# Substitutions in a minibinder against a ribonuclease P protein

The target is the ribonuclease P protein component of a Cloacimonadota bacterium. Its binding site spans several strands and the helices and loops beside them, mixing hydrophobic side chains with many arginines and lysines. All structures and effects on binding described here are computed, not measured.

Target sequence: MARFITRHHEYRSLFPCEFYLRSEHFLAAVTSSDAEFSLGITIGKNIGKAHQRNKLKRRIKAFMRSNEQLLPDGFKLNLIARVGAAQLSWPSLCEQLHQIIQSLKDRSLK

Starting binder, 76 residues: DDEPGFLVISYDPLPEELSEEVDGSFDTILALLDEIDRLHEKGPNDRELIRERRRLMRRAIAYYRRAMEIIYRGNQ

The binder pairs a short strand with the backbone of target I41 and I43. Its first helix faces target R22, L27 and R82, and its second runs past target Y11, F15 and Y20.

## Y64L, M68P and Y72M

Together, Y64L, M68P and Y72M are predicted to impair binding severely. The original second-helix residues all touch target F15, and binder Y64 hydrogen-bonds to target N78 and the L14 backbone. The new design has no reliable pose. Lost aromatic packing or a helix disrupted by proline could each be responsible. The starting design stays.

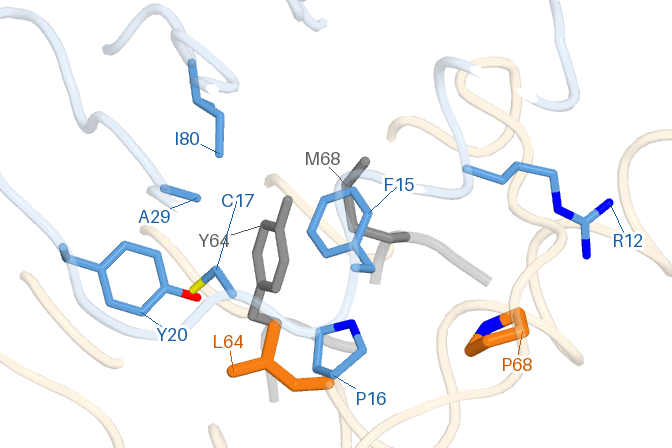
Y64L and M68P near target F15, C17 and I80, with old side chains gray, new ones orange and target residues blue. Each close-up shows one of several predicted models, with close polar atoms joined by dashes; some don't hold up in repeat predictions, and the text doesn't count them.

## P4Y, F6Q and L7A

The combination of P4Y, F6Q and L7A is predicted to be neutral. Position 4 trades a backbone hydrogen bond to target R65 for packing against target E68. Glutamine only grazes target F4 and L39, where phenylalanine packs, and alanine keeps contact with target I5 but not Y11. This stretch appears tolerant, though the substitutions are not kept.

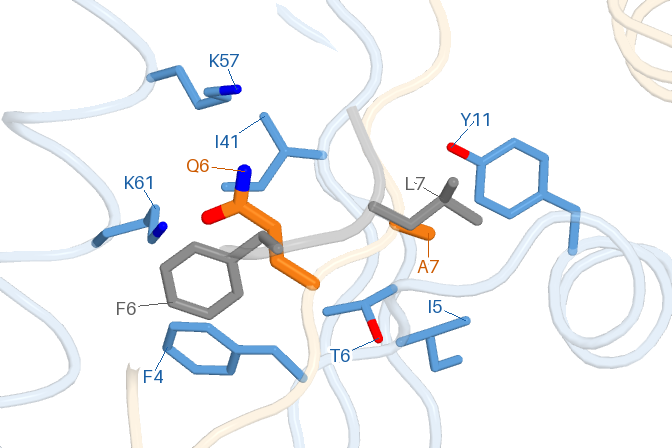
F6Q and L7A beside target F4, I5, Y11 and I41.

## D12S, D23R and Y64S

With D12S, D23R and Y64S, computed binding goes down sharply. The binder cannot be placed with confidence, so its new contacts are unknown. Serine is probably too small to replace tyrosine against target F15, A29 and I80, and arginine at 23 may be repelled by target R82. The starting design remains the best so far.

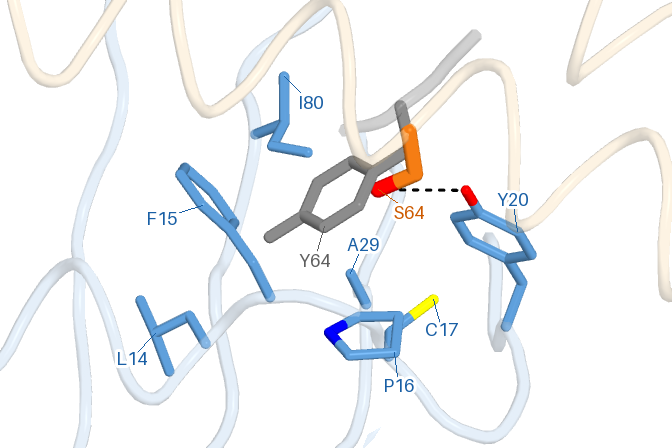
Y64S among target L14, F15, A29 and I80.

## D12A

D12A is predicted to improve binding. This loop position loses its salt bridge to target R53, and alanine makes no lasting contact in its place. Nearby, however, binder L7 gains a backbone hydrogen bond with target L39, and binder Y11 gains packing against target I43. Removing the aspartate may let the strand settle more closely. D12A is carried forward.

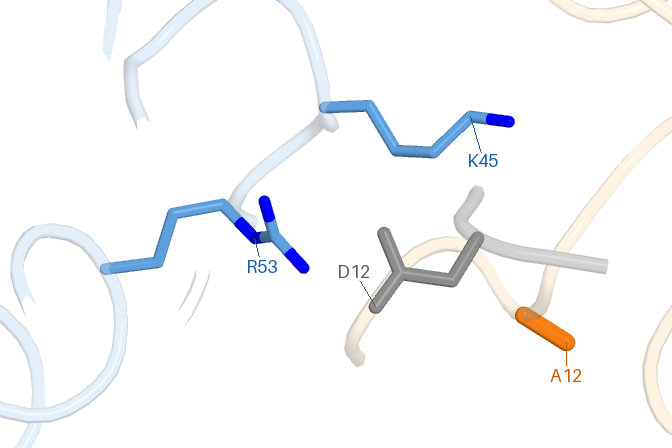
D12A near target K45 and R53.

## Y64H

On its own, Y64H is predicted to be strongly deleterious. Tyrosine lies against target F15, C17, A29 and I80 while hydrogen-bonding to target L14 and N78. Of these partners, histidine keeps only F15, and it bonds to target Y20 instead. The smaller, more polar ring seems unable to both fill the pocket and reach its polar groups. The D12A design stays.

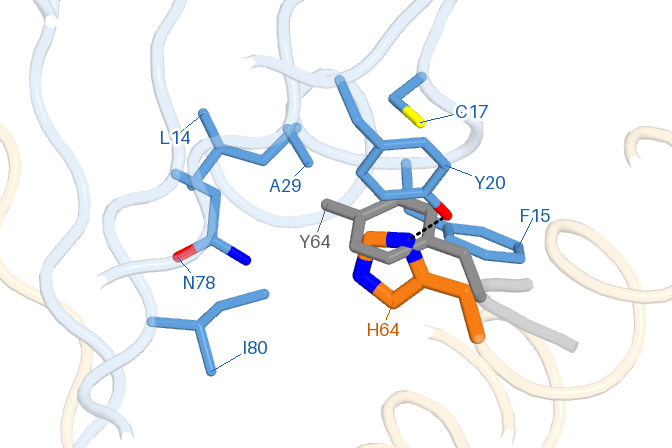
Y64H with target F15, Y20, N78 and I80.

## D23H, Y64L and N75F

The design with D23H, Y64L and N75F underperforms badly in silico and is dropped. No dependable pose emerges. Binder D23 originally touches target N46 and R82, while binder N75 only skims target Y11. Leucine cannot make the tyrosine's side-chain hydrogen bonds, a plausible cause that this design does not isolate.

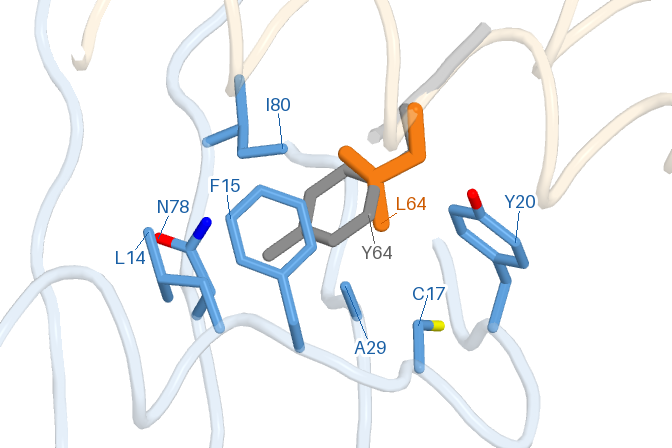
Y64L with target L14, F15, N78 and I80.

## I29V, L30E and I61K

Computed binding goes up with I29V, L30E and I61K. Valine preserves the packing against target Y20 and L27. Glutamate gives up target L27 but adds a salt bridge to target R82. Lysine, replacing a barely engaged isoleucine, lies along target E18 and Y20 and hydrogen-bonds to the E18 backbone. Either new polar contact could account for the gain, and all three substitutions enter the best design so far.

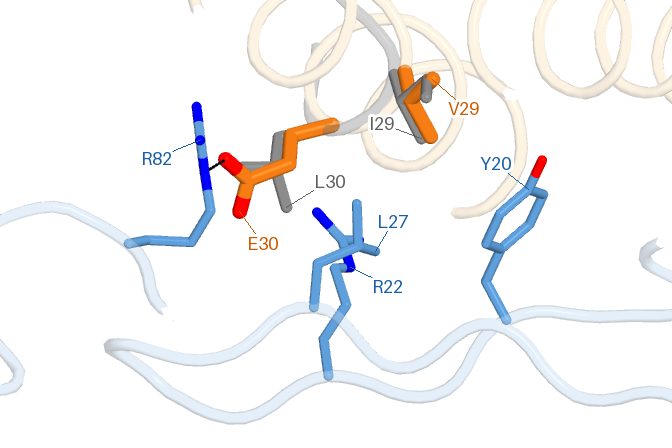
L30E and I29V facing target Y20, R22, L27 and R82.

## E3D, D34W and M68F

E3D, D34W and M68F are predicted to be very harmful as a set. Aspartate at 3 pairs with target R65, but tryptophan forfeits the salt bridge to target R22. Phenylalanine reaches target Y11 and L14 as well as F15. The binder shifts, perhaps to fit the added bulk, and its L7 loses a backbone hydrogen bond with target I41. None is kept.

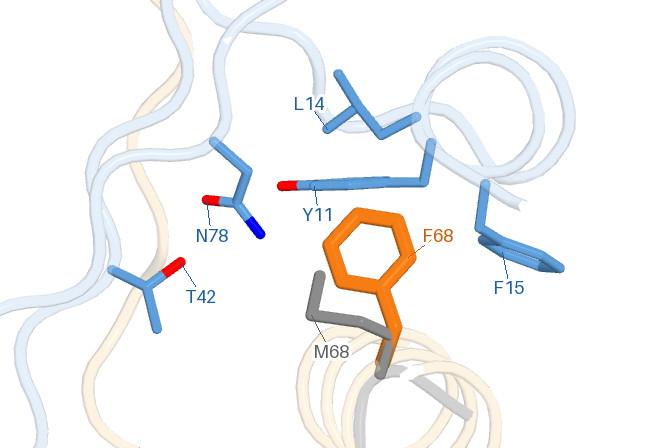
M68F against target Y11, L14 and F15.

## Y11R, L14E and M57K

Substituting Y11R, L14E and M57K in the binder sends computed binding far down. Arginine loses the tyrosine's hold on target T42, I43 and G44, lysine loses the methionine's contact with target Y20, and glutamate only brushes target K45. Charged side chains appear to be poor replacements at the two packing positions. The design is set aside.

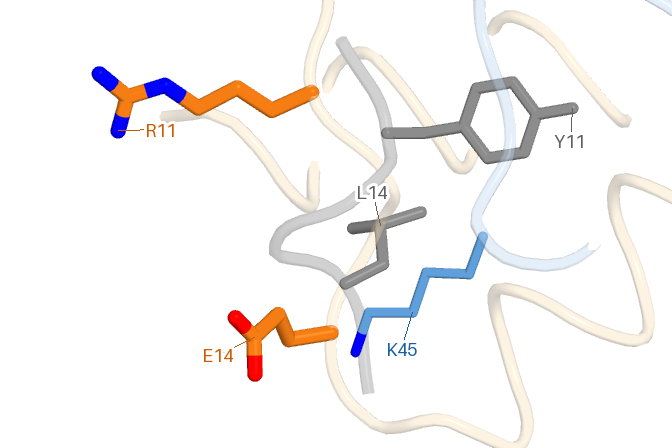
Binder Y11R and L14E near target K45, with the old binder laid onto the new pose.

## D2G, G5N and E30S

D2G, G5N and E30S are jointly predicted to impair binding. Position 2 has little contact to lose, and asparagine adds a backbone hydrogen bond with target L39. Serine, however, loses the glutamate's packing and salt bridge with target R82, and binder F6 leaves target F4 and K61. These losses may outweigh the new bond, and the best design so far is unchanged.

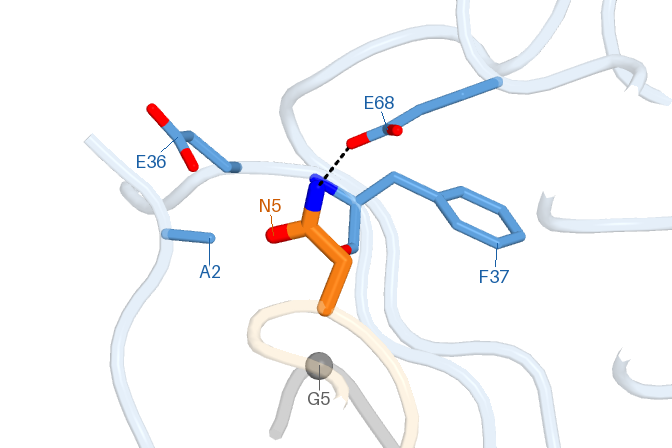
G5N with target A2, E36, F37 and E68, the old binder overlaid on the new pose.

## P13H, E20R and D23N

The design carrying P13H, E20R and D23N outperforms the best design so far in silico. The contacts do not explain why: binder positions 13 and 20 make no persistent contact before or after, and asparagine rests on target N46 just as aspartate does. All three substitutions are carried forward.

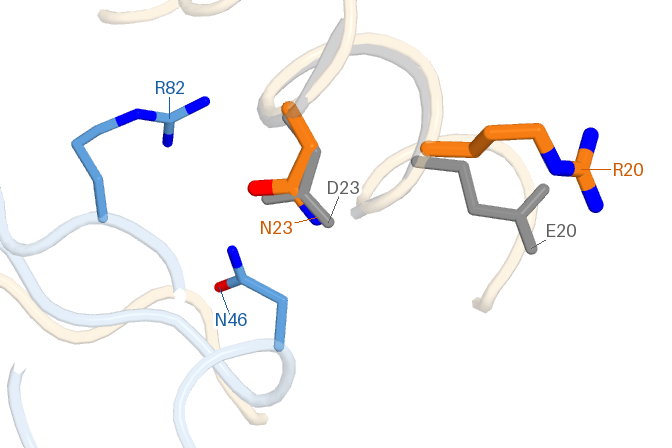
D23N and E20R with target N46 and R82.

## D27P, D34R and E69N

Combining D27P, D34R and E69N is predicted to be deleterious. Proline still touches target R82 but cannot form the salt bridge, and arginine puts a positive charge beside target R22, where aspartate pairs with it. Position 69 stays on target F15. Poorer charge matching along the first helix is a likely cause, and the design is not kept.

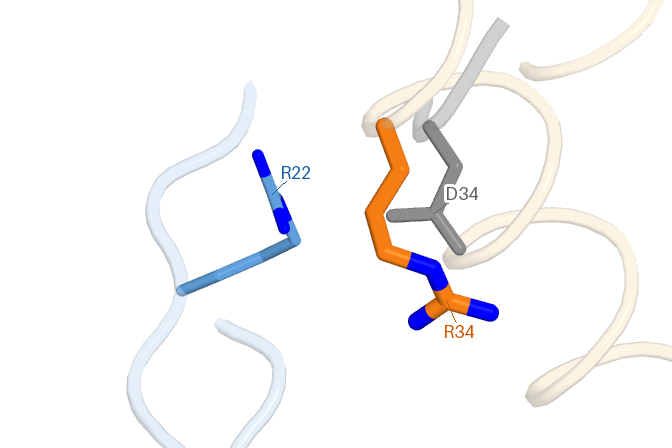
D34R beside target R22.

## F26I, M57V and Y64W

Computed binding goes down with F26I, M57V and Y64W. Isoleucine retains target R82 but loses T42 and I80, and valine falls short of target Y20. Tryptophan keeps much of the tyrosine's packing, but hydrogen-bonds to the target F15 backbone instead of target L14 and N78. Any of the three may contribute, and all are dropped.

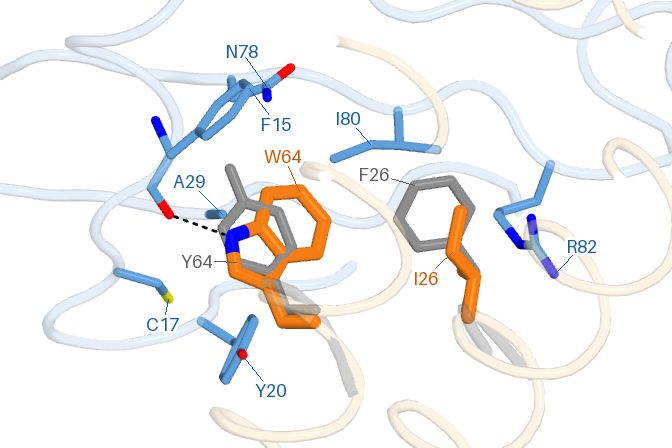
Y64W and F26I among target F15, Y20, N78, I80 and R82.

## L7E, A12L and E30V

This design, with L7E, A12L and E30V, underperforms in silico. Glutamate keeps backbone pairing with target L39 and I41 but loses target I5 and Y11. Valine exchanges the salt bridge to target R82 for packing against target L27. Leucine at 12 broadens contact from target K45 to G44 and R53, apparently without compensating. The best design so far stands.

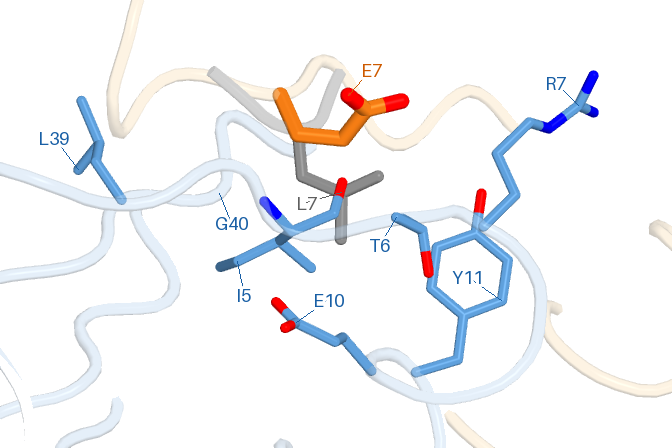
L7E near target I5, Y11 and L39.

## F6H, K61Y and Y64N

Binder substitutions F6H, K61Y and Y64N are predicted to be harmful. Histidine loses target M64 and R65, whereas tyrosine at 61 preserves the lysine's contacts and adds target C17. Asparagine at 64 touches only target Y20. The vacated pocket is the likeliest cause, although it is not isolated here. Nothing is carried forward.

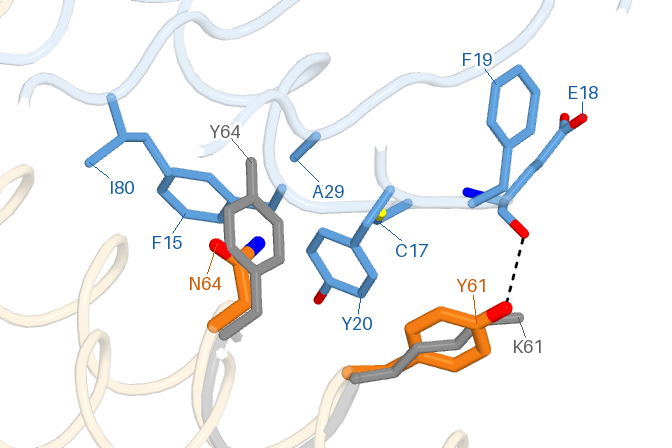
Y64N and K61Y with target F15, C17, E18 and Y20.

## E3K, L7K and D27P

With E3K, L7K and D27P, computed binding drops steeply. Lysine at 3 replaces salt bridges to target K61 and R65 with a like charge near R65. Lysine at 7 loses target I5, and proline loses the salt bridge to target R82. Each substitution makes the binder more positive, which probably suits this basic surface poorly. The design is discarded.

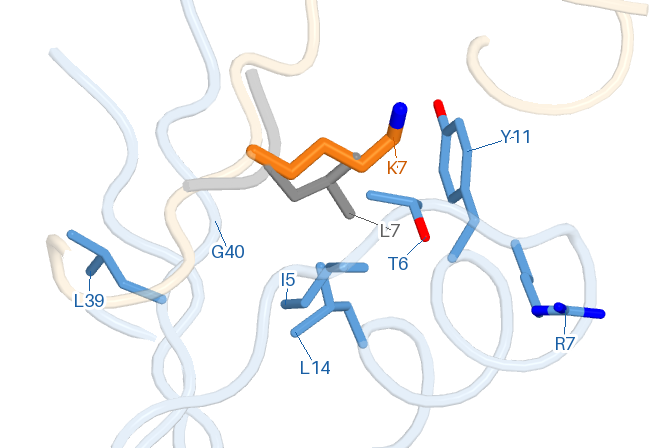
L7K near target I5, R7, Y11 and L39.

## G5E

G5E is predicted to be harmless, but brings no gain. Glycine only grazes target F4 and I5, while glutamate packs against target F4, as binder P4 now does too. Extra contact at this edge seems to matter little, and glycine stays.

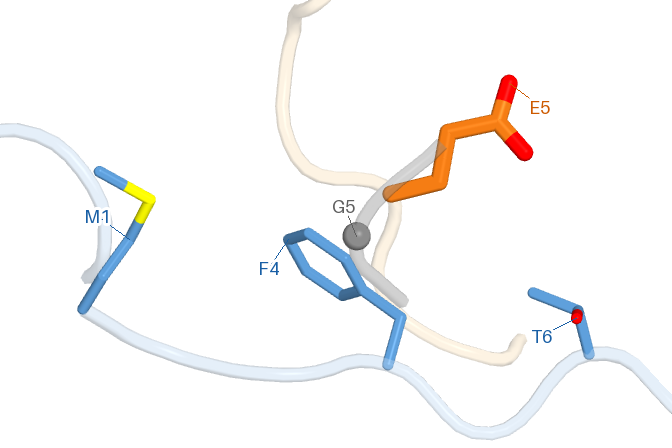
G5E beside target M1, F4 and T6.

## L7V

L7V leaves computed binding about level. Valine loses the leucine's contacts with target I5 and Y11 but keeps the backbone hydrogen bonds to target L39 and I41. Valine suits strands, and the leucine's side-chain packing appears dispensable. The substitution is not adopted.

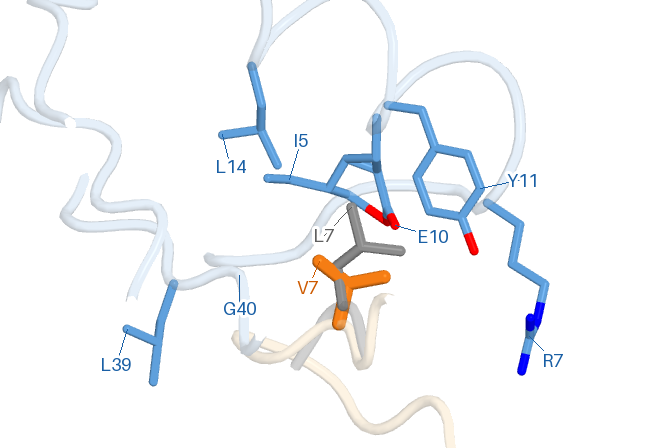
L7V near target I5, Y11 and L39.

## The overall best design

The best design carries D12A, P13H, E20R, D23N, I29V, L30E and I61K. It far outperforms the starting design in silico, and its interface is predicted with confidence.

Final sequence: DDEPGFLVISYAHLPEELSREVNGSFDTVEALLDEIDRLHEKGPNDRELIRERRRLMRRAKAYYRRAMEIIYRGNQ

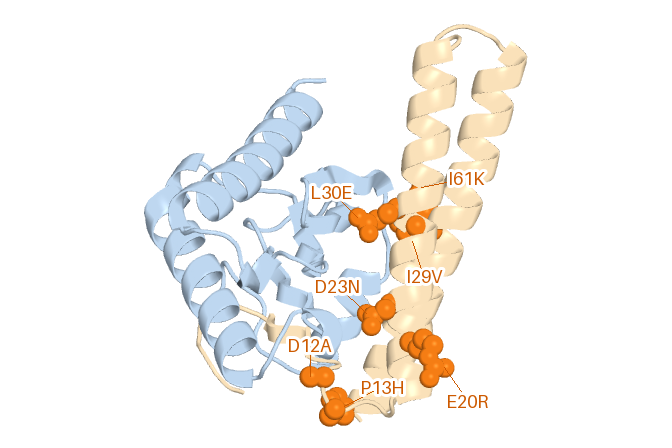
The final complex, with the target pale blue, the binder pale orange and side chains that differ from the start as orange spheres.

## What this target wants from a binder

The predictions most clearly favor tyrosine at binder position 64, where it combines packing against target F15, C17, Y20, A29 and I80 with hydrogen bonds to target L14 and N78. Every design that replaces it underperforms, though only histidine is tested alone. Combined substitutions also suggest keeping aromatic residues at binder positions 11 and 26, and methionines at 57 and 68.

The models favor acidic side chains opposite several basic ones: binder E3 by target K61 and R65, binder D27 and E30 by target R82, and binder D34 and the untested D37 by target R22. Not every salt bridge helps, since alanine outperforms aspartate at position 12. Positive charge can also fit locally, as binder K61 does beside target E18.

Binder positions 7, 9 and 11 pair with the target's backbone. Position 7 tolerates smaller nonpolar residues, while both designs with a charge there underperform, alongside other substitutions. The predictions likewise argue against positive charges facing target R22 or R65, prolines in the interface helices, and added bulk at positions 34 and 68 together.